# Mutating a minibinder against a Paenibacillus WXG100 protein

The starting design is a 94-residue, three-helix minibinder that lies along a largely helical WXG100 family type VII secretion target from Paenibacillus. All structures and binding effects described here come from computation, not from experiment.

Target sequence: MATPKVTLDYEGLKKQAGVILKQKTDFDTLIKNVKTTTLNLNQVWDDAAAKNFTEKVNAMDKTFTQFSEALKGLGDHMNNVSDKYKELSLAVIKAQSGF

Starting design: DEKIERAKEELRSQKEQLASIRDSMRDLDGFLESFADKYEEAVDEDEDFDEEVESQVESFFERREGVPSNLDSVFEELDDMFDEALEALSRKSR

Folding the sequences together gives this model.
């Protein structure tokens, strides 16, 4: 037995990286749509609850950005892990083949 | 009145979209937990496991631990906001 092989599902990890990056895009779109709904609603709804809703949406902008960046960072990191593992696997196969 | 009903429909749709994102992240978390278990098994069985791969995977798990906490906080805040707005709009339209 020349080298023990560690079987990690790096292709599955890469697929899931695509999923989380799509969820980042969906989240960004959702927040944009919430802001648009808020702007349209302010034309006809201006009581205390309307002010609270609008101010809360605005106050959470930093939180929205941080969460979106965390999703992107996680997805990018999953891609890096998958790529590195694939690179290692290919190097082992090449050495075993005698090239 | 017509605009209020449209806004209520939009807010309910947005609340459902948020829940869908949350469910997708929970499914992803299950996959990542299984991956972490297999990684730990591989490291335990392979004394010479590549240190760069190990460093990358451990950095990934550290980032992952923060994401669930942030996710729950964001969804609870937004879900409460949607519910409060929908309730207030329903009282206004009655």
């Amino acid at each position: 037995m020349a080298t023990p092989k560690v079987t990690l599902d790096y292709e599955g990890l890469k697929k899931q990286a695509g999923v989380i990056l799509k969820q980042k895009t969906d989240f960004d779109t959702l927040i944009k749509n919430v802001k648009t709904t808020t702007l349209n609603l302010n034309q006809v709804w201006d009581d205390a609850a309307a002010k609270n809703f609008t101010e809360k949406v605005n106050a959470m902008d930093k939180t929205f950005t941080q969460f979106s960046e965390a999703l992107k960072g996680l997805g990018d990191h999953m891609n890096n892990v998958s790529d590195k593992y694939k690179e290692l696997s290919l190097a082992v196969i090449k050495a075993q083949s005698g090239f | 009145d017509e605009k209020i009903e449209r806004a209520k429909e939009e807010l309910r749709s947005q609340k459902e979209q948020l829940a869908s994102i949350r469910d997708s992240m929970r499914d992803l978390d299950g996959f990542l937990e299984s991956f972490a278990d297999k990684y730990e098994e591989a490291v335990d069985e392979d004394e010479d496991f590549d240190e760069e791969v190990e460093s990358q995977v451990e950095s990934f798990f550290e980032r992952r631990e923060g994401v669930p906490s942030n996710l729950d906080s964001v969804f609870e805040e937004l879900d409460d906001m949607f519910d409060e707005a929908l309730e207030a709009l329903s009282r206004k339209s009655r």

Binder helix 1 runs along the target from Val44 back to Val6. Helix 2 rests on the stretch from target Leu74 to Leu88, and helix 3 covers target Trp45, Phe53, Phe64 and Phe67. Each step mutates the parent sequence, meaning the best design so far. Mutations always refer to the binder.

## Leu11Ile/Glu52Ala

The model says Leu11Ile/Glu52Ala leaves the interface intact. Leu11 packs against target Thr37 and Phe53, whereas the β-branched isoleucine only grazes Thr37. Ala52 gives up the salt bridge to target Lys84. Neither contact appears essential, and the parent sequence stays.

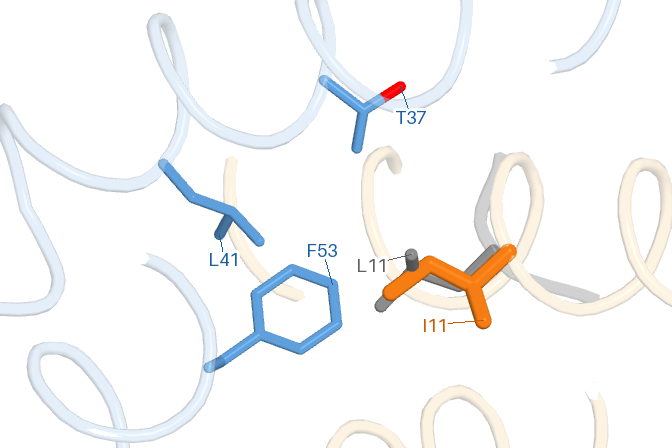
Leu11Ile near target Thr37, Leu41 and Phe53, with the old side chain gray, the new one orange and target residues blue. Dashes in these pictures mark polar contacts in a single prediction; the text follows the consensus of the predictions, so the two can differ.

## Ala42Val

The predicted binding outcome for Ala42Val, compared with the parent sequence, is a wash. Near the end of helix 1, the larger valine keeps target Val6 and adds Leu8, while binder Phe60 loses a backbone hydrogen bond to target His77. Alanine is retained.

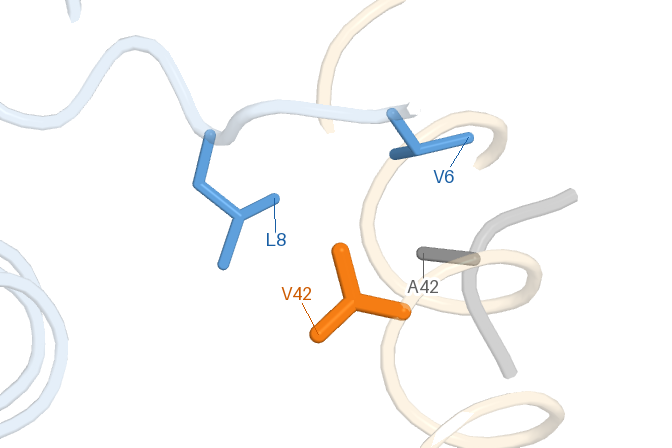
Ala42Val with target Val6 and Leu8.

## Leu28Val/Leu89Ala

If we introduce Leu28Val/Leu89Ala, we expect steady binding. Val28 keeps leucine's contacts with target Gln16 and Ile20 and adds Val19. In helix 3, Ala89 still touches target Trp45 but no longer reaches Leu41. Both smaller side chains are tolerated, but neither is adopted.

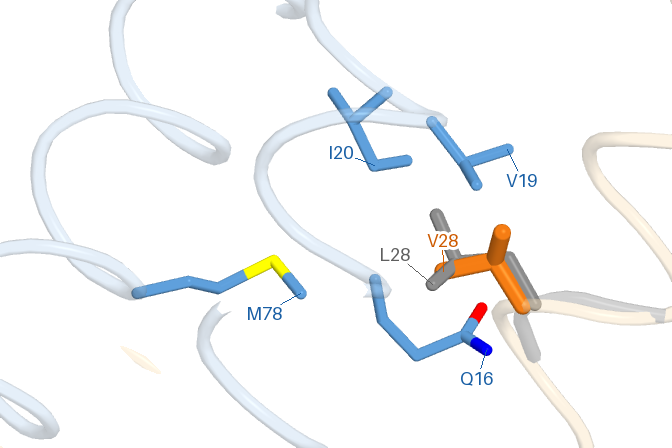
Leu28Val with target Gln16, Val19, Ile20 and Met78.

## Phe31Tyr/Phe35Leu

Relative to the parent sequence, Phe31Tyr/Phe35Leu makes the modelled interaction neither stronger nor weaker. Tyr31 gains a hydrogen bond to the backbone of target Leu13 but leaves Gly12. Leu35 holds target Leu8 and loses Leu13. The new bond may offset the reduced packing, and both phenylalanines stay.

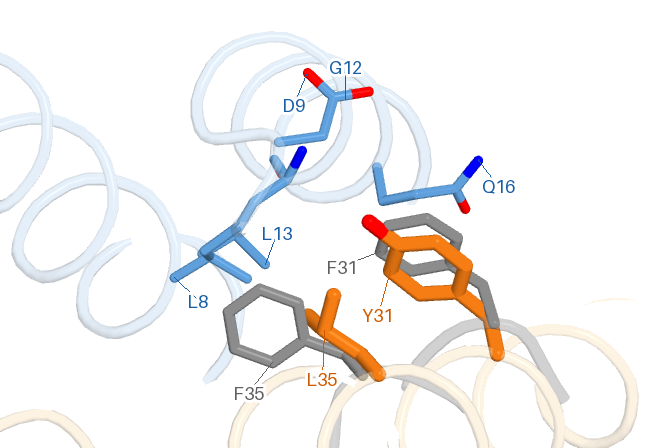
Phe31Tyr/Phe35Leu with target Leu8, Asp9, Gly12, Leu13 and Gln16.

## Leu18Gln/Leu71Met

The model finds that Leu18Gln/Leu71Met preserves the interface. Polar Gln18 has little of leucine's contact with target Leu30, while Met71 takes over the packing on target Phe67 at the start of helix 3. Position 18 seems not to need a hydrophobic residue. The parent sequence is unchanged.

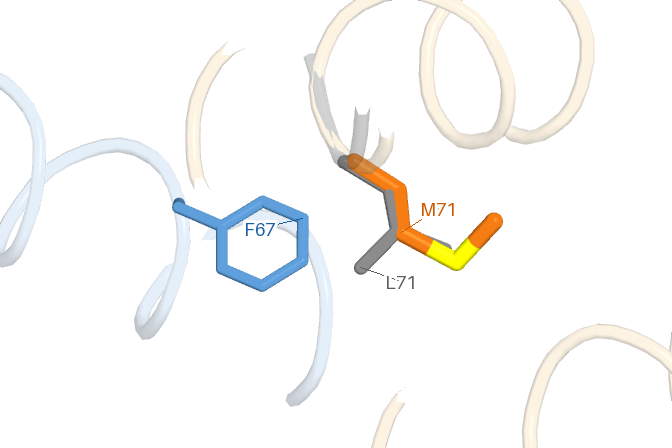
Leu71Met with target Phe67.

## Asp46Thr

For Asp46Thr, the computed result against the parent sequence is a draw. Asp46, in the loop after helix 1, only brushes target Pro4, and threonine finds no lasting partner. The position probably contributes little, and the mutation is dropped.

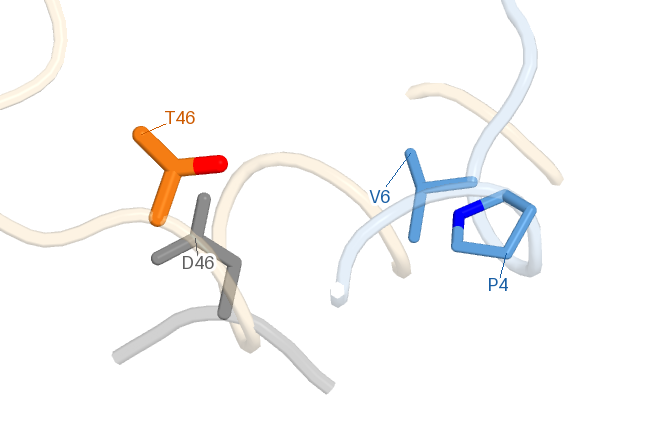
Asp46Thr near target Pro4 and Val6.

## Lys3Gly/Phe31Trp

With Lys3Gly/Phe31Trp introduced, we see tighter predicted binding. Gly3 gives up lysine's hydrogen bond to target Gln43 and most of its contact with Val44. Trp31 keeps target Gly12, Leu13 and Gln16 and extends to Asp9. A glycine leaves room on a helix surface for a broad ring, so tryptophan is a plausible source of the gain, although neither mutation is tested alone. This design becomes the parent sequence.

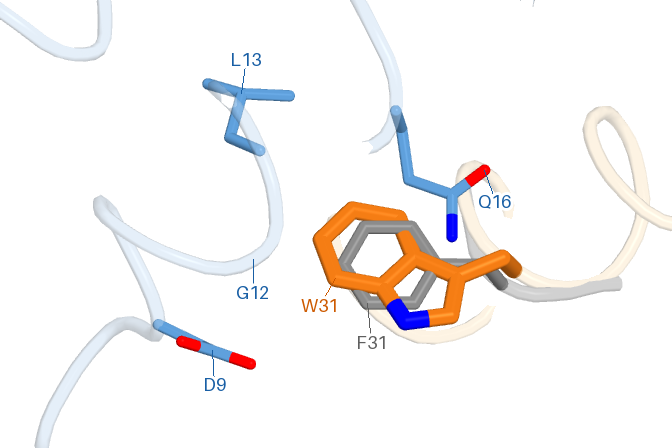
Phe31Trp with target Asp9, Gly12, Leu13 and Gln16.

## Glu77Asp

Compared with the new parent sequence, Glu77Asp leaves the predicted interaction about as strong. The shorter aspartate keeps the charge and still lies against target Met60, though binder Met81 loses its own contact with that residue. Glutamate is retained.

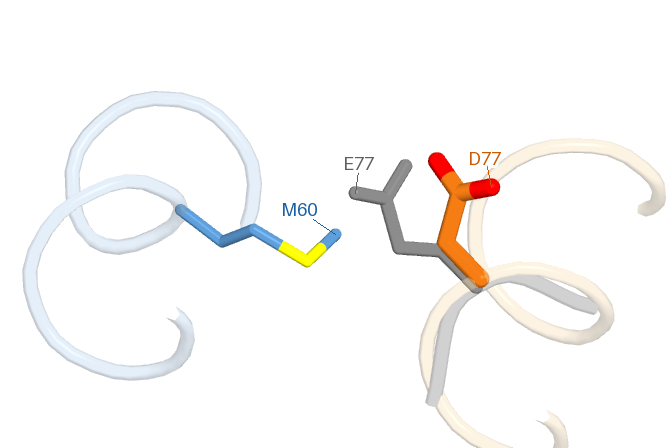
Glu77Asp with target Met60.

## Gln17Asp/Trp31Met/Glu45Met/Lys92Phe

The model says Gln17Asp/Trp31Met/Glu45Met/Lys92Phe greatly weakens the interface. Met31 touches only target Gln16, abandoning Asp9, Gly12 and Leu13. Asp17 largely withdraws from target Leu30, and binder Ser24 loses its packing and a hydrogen bond at target Gln23. Met45 settles against target Val6, and Phe92 replaces lysine on target Trp45.

Losing the ring at position 31 is a likely cause, since phenylalanine, tyrosine and tryptophan all cover more of this patch, but the other mutations may share the blame. The set is discarded.

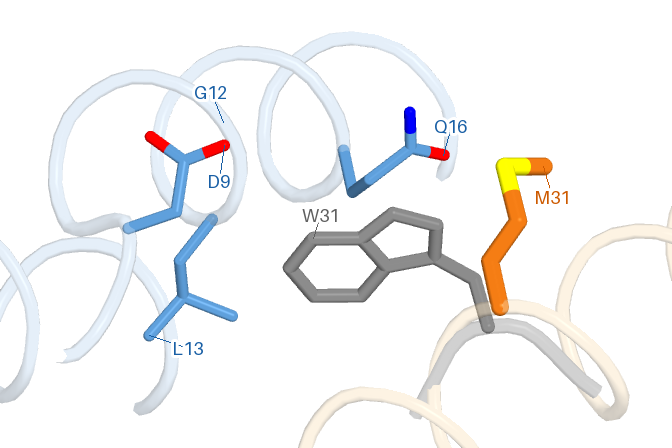
Trp31Met with target Asp9, Gly12, Leu13 and Gln16.

## Leu18Asn/Leu28Ser/Arg63Ala/Phe82Leu

The predicted outcome for Leu18Asn/Leu28Ser/Arg63Ala/Phe82Leu, measured against the parent sequence, is a gain. Ser28 trades packing on target Gln16 and Ile20 for hydrogen bonds to Gln16 and Gln23. Asn18 maintains the contact with target Leu30. Ala63 loses arginine's hydrogen bond to target His77 and most of its packing, while Leu82 leaves target Phe53 and only skims Val34.

A small hydroxyl may suit the flanking target glutamines better than leucine or valine does, but the contribution of Ser28 is not isolated. The whole set passes into the parent sequence.

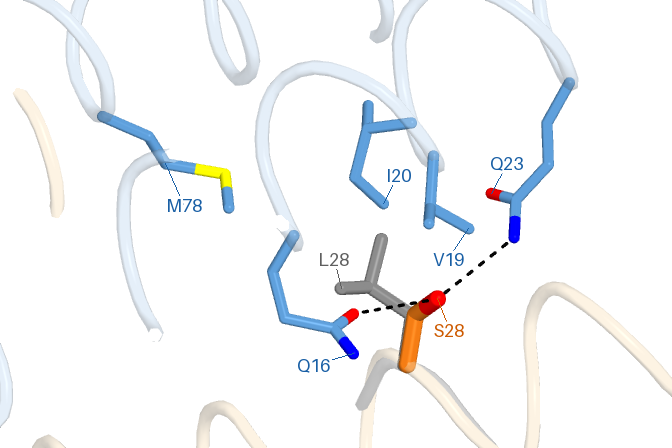
Leu28Ser with target Gln16, Val19, Ile20, Gln23 and Met78.

## Arg64His/Leu89Ile

If we introduce Arg64His/Leu89Ile, modelled binding holds steady. His64 rests on target Leu74, which arginine hardly reaches, and Ile89 reproduces leucine's contacts with target Leu41 and Trp45. As with alanine earlier, position 89 appears permissive. Neither mutation is kept.

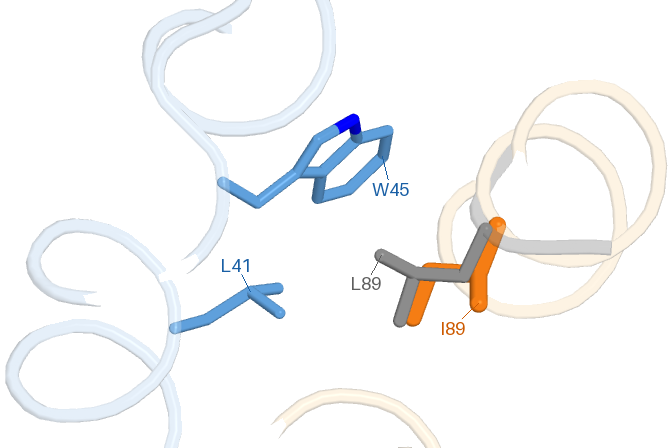
Leu89Ile with target Leu41 and Trp45.

## Ile21His/Met25Gln

Relative to the parent sequence, Ile21His/Met25Gln makes the predicted interaction weaker. In the middle of helix 1, His21 keeps target Asp26 and Leu30 and adds Gln23 and Phe27. Gln25 touches target Gln23, Phe67 and Leu71, just as methionine does.

These contacts alone do not explain the loss. One possibility is that polar groups pay a cost for shedding water beside such hydrophobic residues. The pair is rejected.

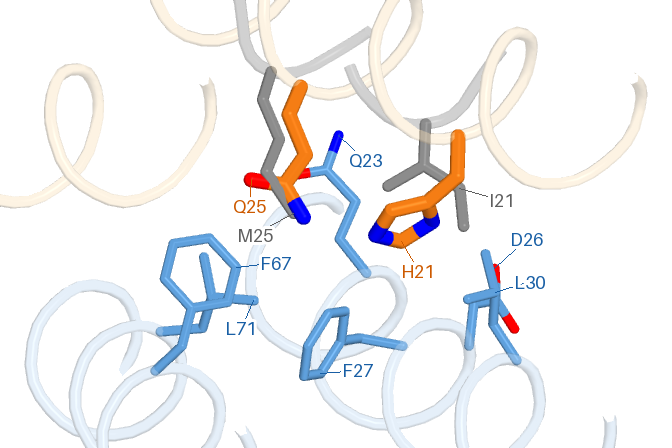
Ile21His/Met25Gln with target Gln23, Asp26, Phe27, Leu30, Phe67 and Leu71.

## Ser24Thr/Glu84Tyr

According to the model, Ser24Thr/Glu84Tyr leaves the interface about as strong as before. Thr24 retains the packing and backbone hydrogen bond to target Gln23 but loses serine's side-chain bond. In helix 3, Tyr84 exchanges a salt bridge to target Lys56 for packing across Ala49, Asn52, Phe53 and Lys56, with a hydrogen bond to Asn52. Gains and losses may cancel, and the parent sequence stands.

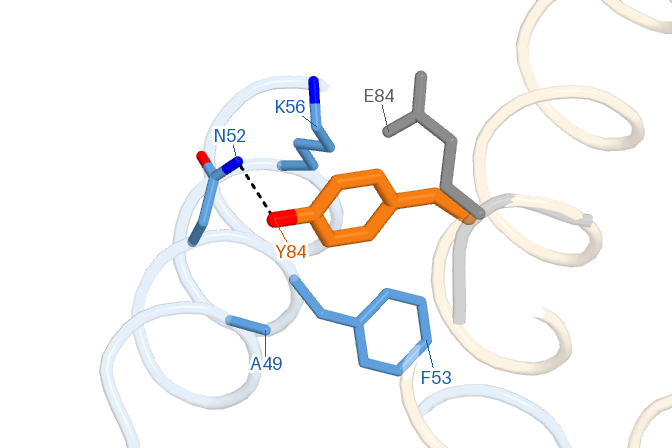
Glu84Tyr with target Ala49, Asn52, Phe53 and Lys56.

## Val53Leu

With the parent sequence as the point of comparison, Val53Leu yields a predicted gain. Val53 in helix 2 packs against target Tyr85, whereas the longer leucine reaches Tyr10, Lys84 and Leu88. Binder Phe35 also picks up target Tyr10, and binder Phe60 adds target Leu13 and Val81.

This mutation is made alone, so the gain belongs to it. Leucine probably fills the space between the two ends of the target chain more fully, and it also favors a helix more than valine does. It is carried forward.

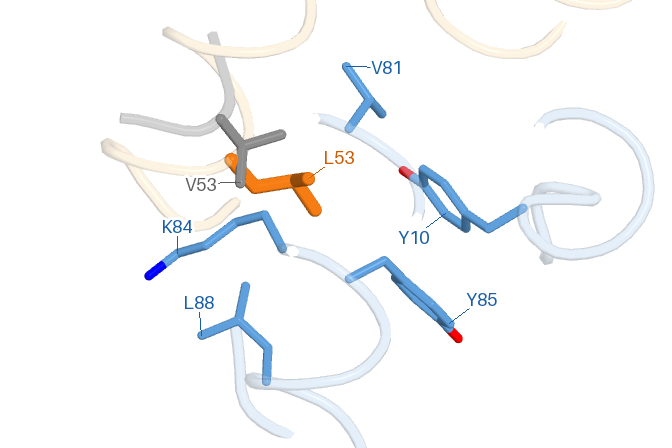
Val53Leu with target Tyr10, Val81, Lys84, Tyr85 and Leu88.

## Glu84Arg

On introducing Glu84Arg, we expect binding to stay level. The charge reversal removes the salt bridge to target Lys56, and arginine makes no persistent contact. Together with the tyrosine result, this suggests that the bridge is dispensable. Glutamate stays.

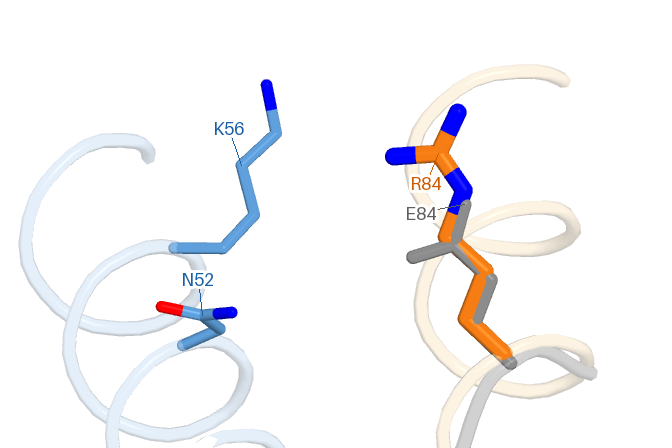
Glu84Arg near target Asn52 and Lys56.

## Ala85Met

Against the parent sequence, Ala85Met neither strengthens nor weakens the computed interaction. Methionine keeps target Phe53 and reaches Leu41, but binder Ala7 loses Leu41, so one contact may simply replace another. Alanine is retained.

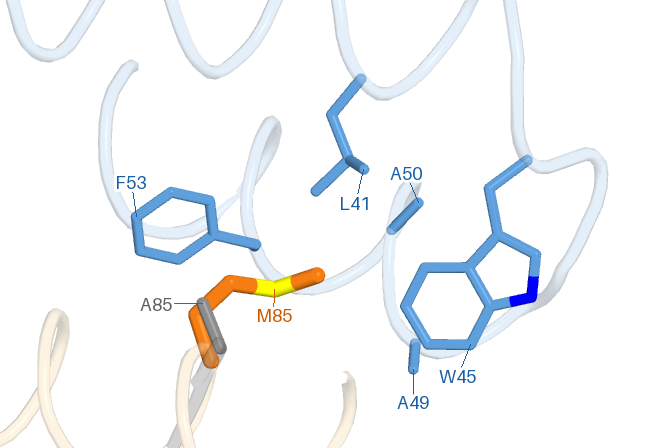
Ala85Met with target Leu41, Trp45, Ala49, Ala50 and Phe53.

## Gln14His/Met25Tyr

The model says Gln14His/Met25Tyr maintains the interface. His14 preserves glutamine's hydrogen bonds to target Thr37 and the Asn33 backbone, along with its packing on Leu30 and Val34. Tyr25 keeps target Gln23 and Leu71 and swaps Phe67 for Ile20, so a largely nonpolar ring seems an acceptable substitute for methionine. The pair is not adopted.

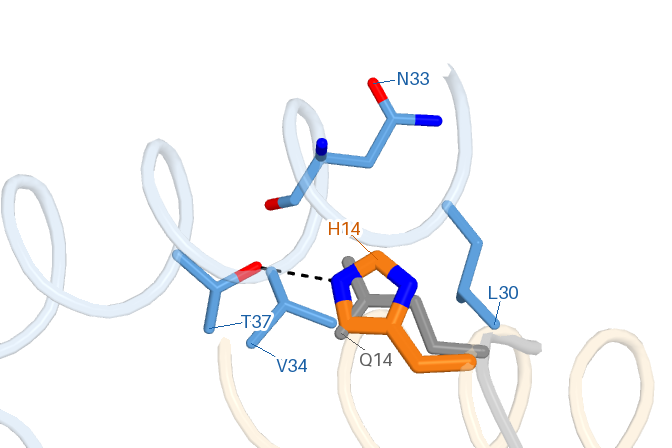
Gln14His with target Leu30, Asn33, Val34 and Thr37.

## The final design

The best design is the one produced by the Val53Leu step. It carries Lys3Gly/Leu18Asn/Leu28Ser/Phe31Trp/Val53Leu/Arg63Ala/Phe82Leu. Its predicted binding is far better than that of the starting design, and its interface is modelled with confidence.

Final design: DEGIERAKEELRSQKEQNASIRDSMRDSDGWLESFADKYEEAVDEDEDFDEELESQVESFFEAREGVPSNLDSVFEELDDMLDEALEALSRKSR

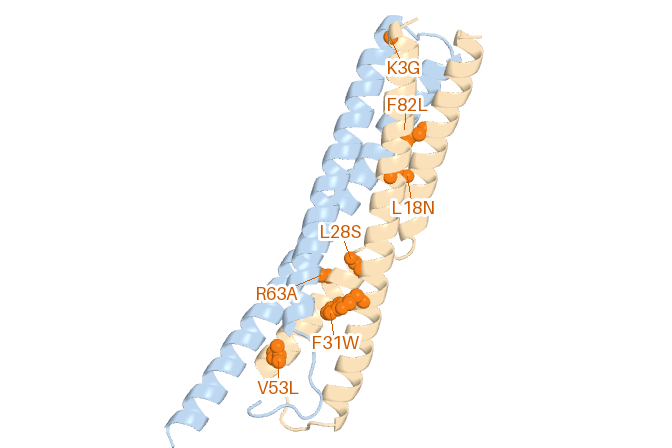
The final complex, with the target pale blue, the binder pale orange and side chains that differ from the start shown as orange spheres.

## What the target wants from a binder

The predictions favor leucine over valine at binder position 53, against target Tyr10, Lys84 and Leu88, and this is the best-isolated preference. Evidence from combined mutations also favors a large aromatic residue at 31, over target Gly12 and Leu13, and a small hydrogen-bonding residue at 28, between target Gln16 and Gln23. Positions 21 and 25 appear to suit mostly nonpolar side chains, and glutamine or histidine at 14 supplies hydrogen bonds to target Asn33 and Thr37.

Binder Phe60, Val74, Phe75, Leu78 and Met81 provide further hydrophobic packing in the final model, although no step mutates them. The salt bridges from binder positions 52 and 84 appear optional, and extra bulk at 42 or 85 brings no predicted benefit.

The predictions argue against pairing polar residues at 21 and 25, and against the combination that replaces the ring at 31 with methionine. More contacts do not by themselves mean tighter modelled binding, and the match between a side chain and its surroundings seems to matter more.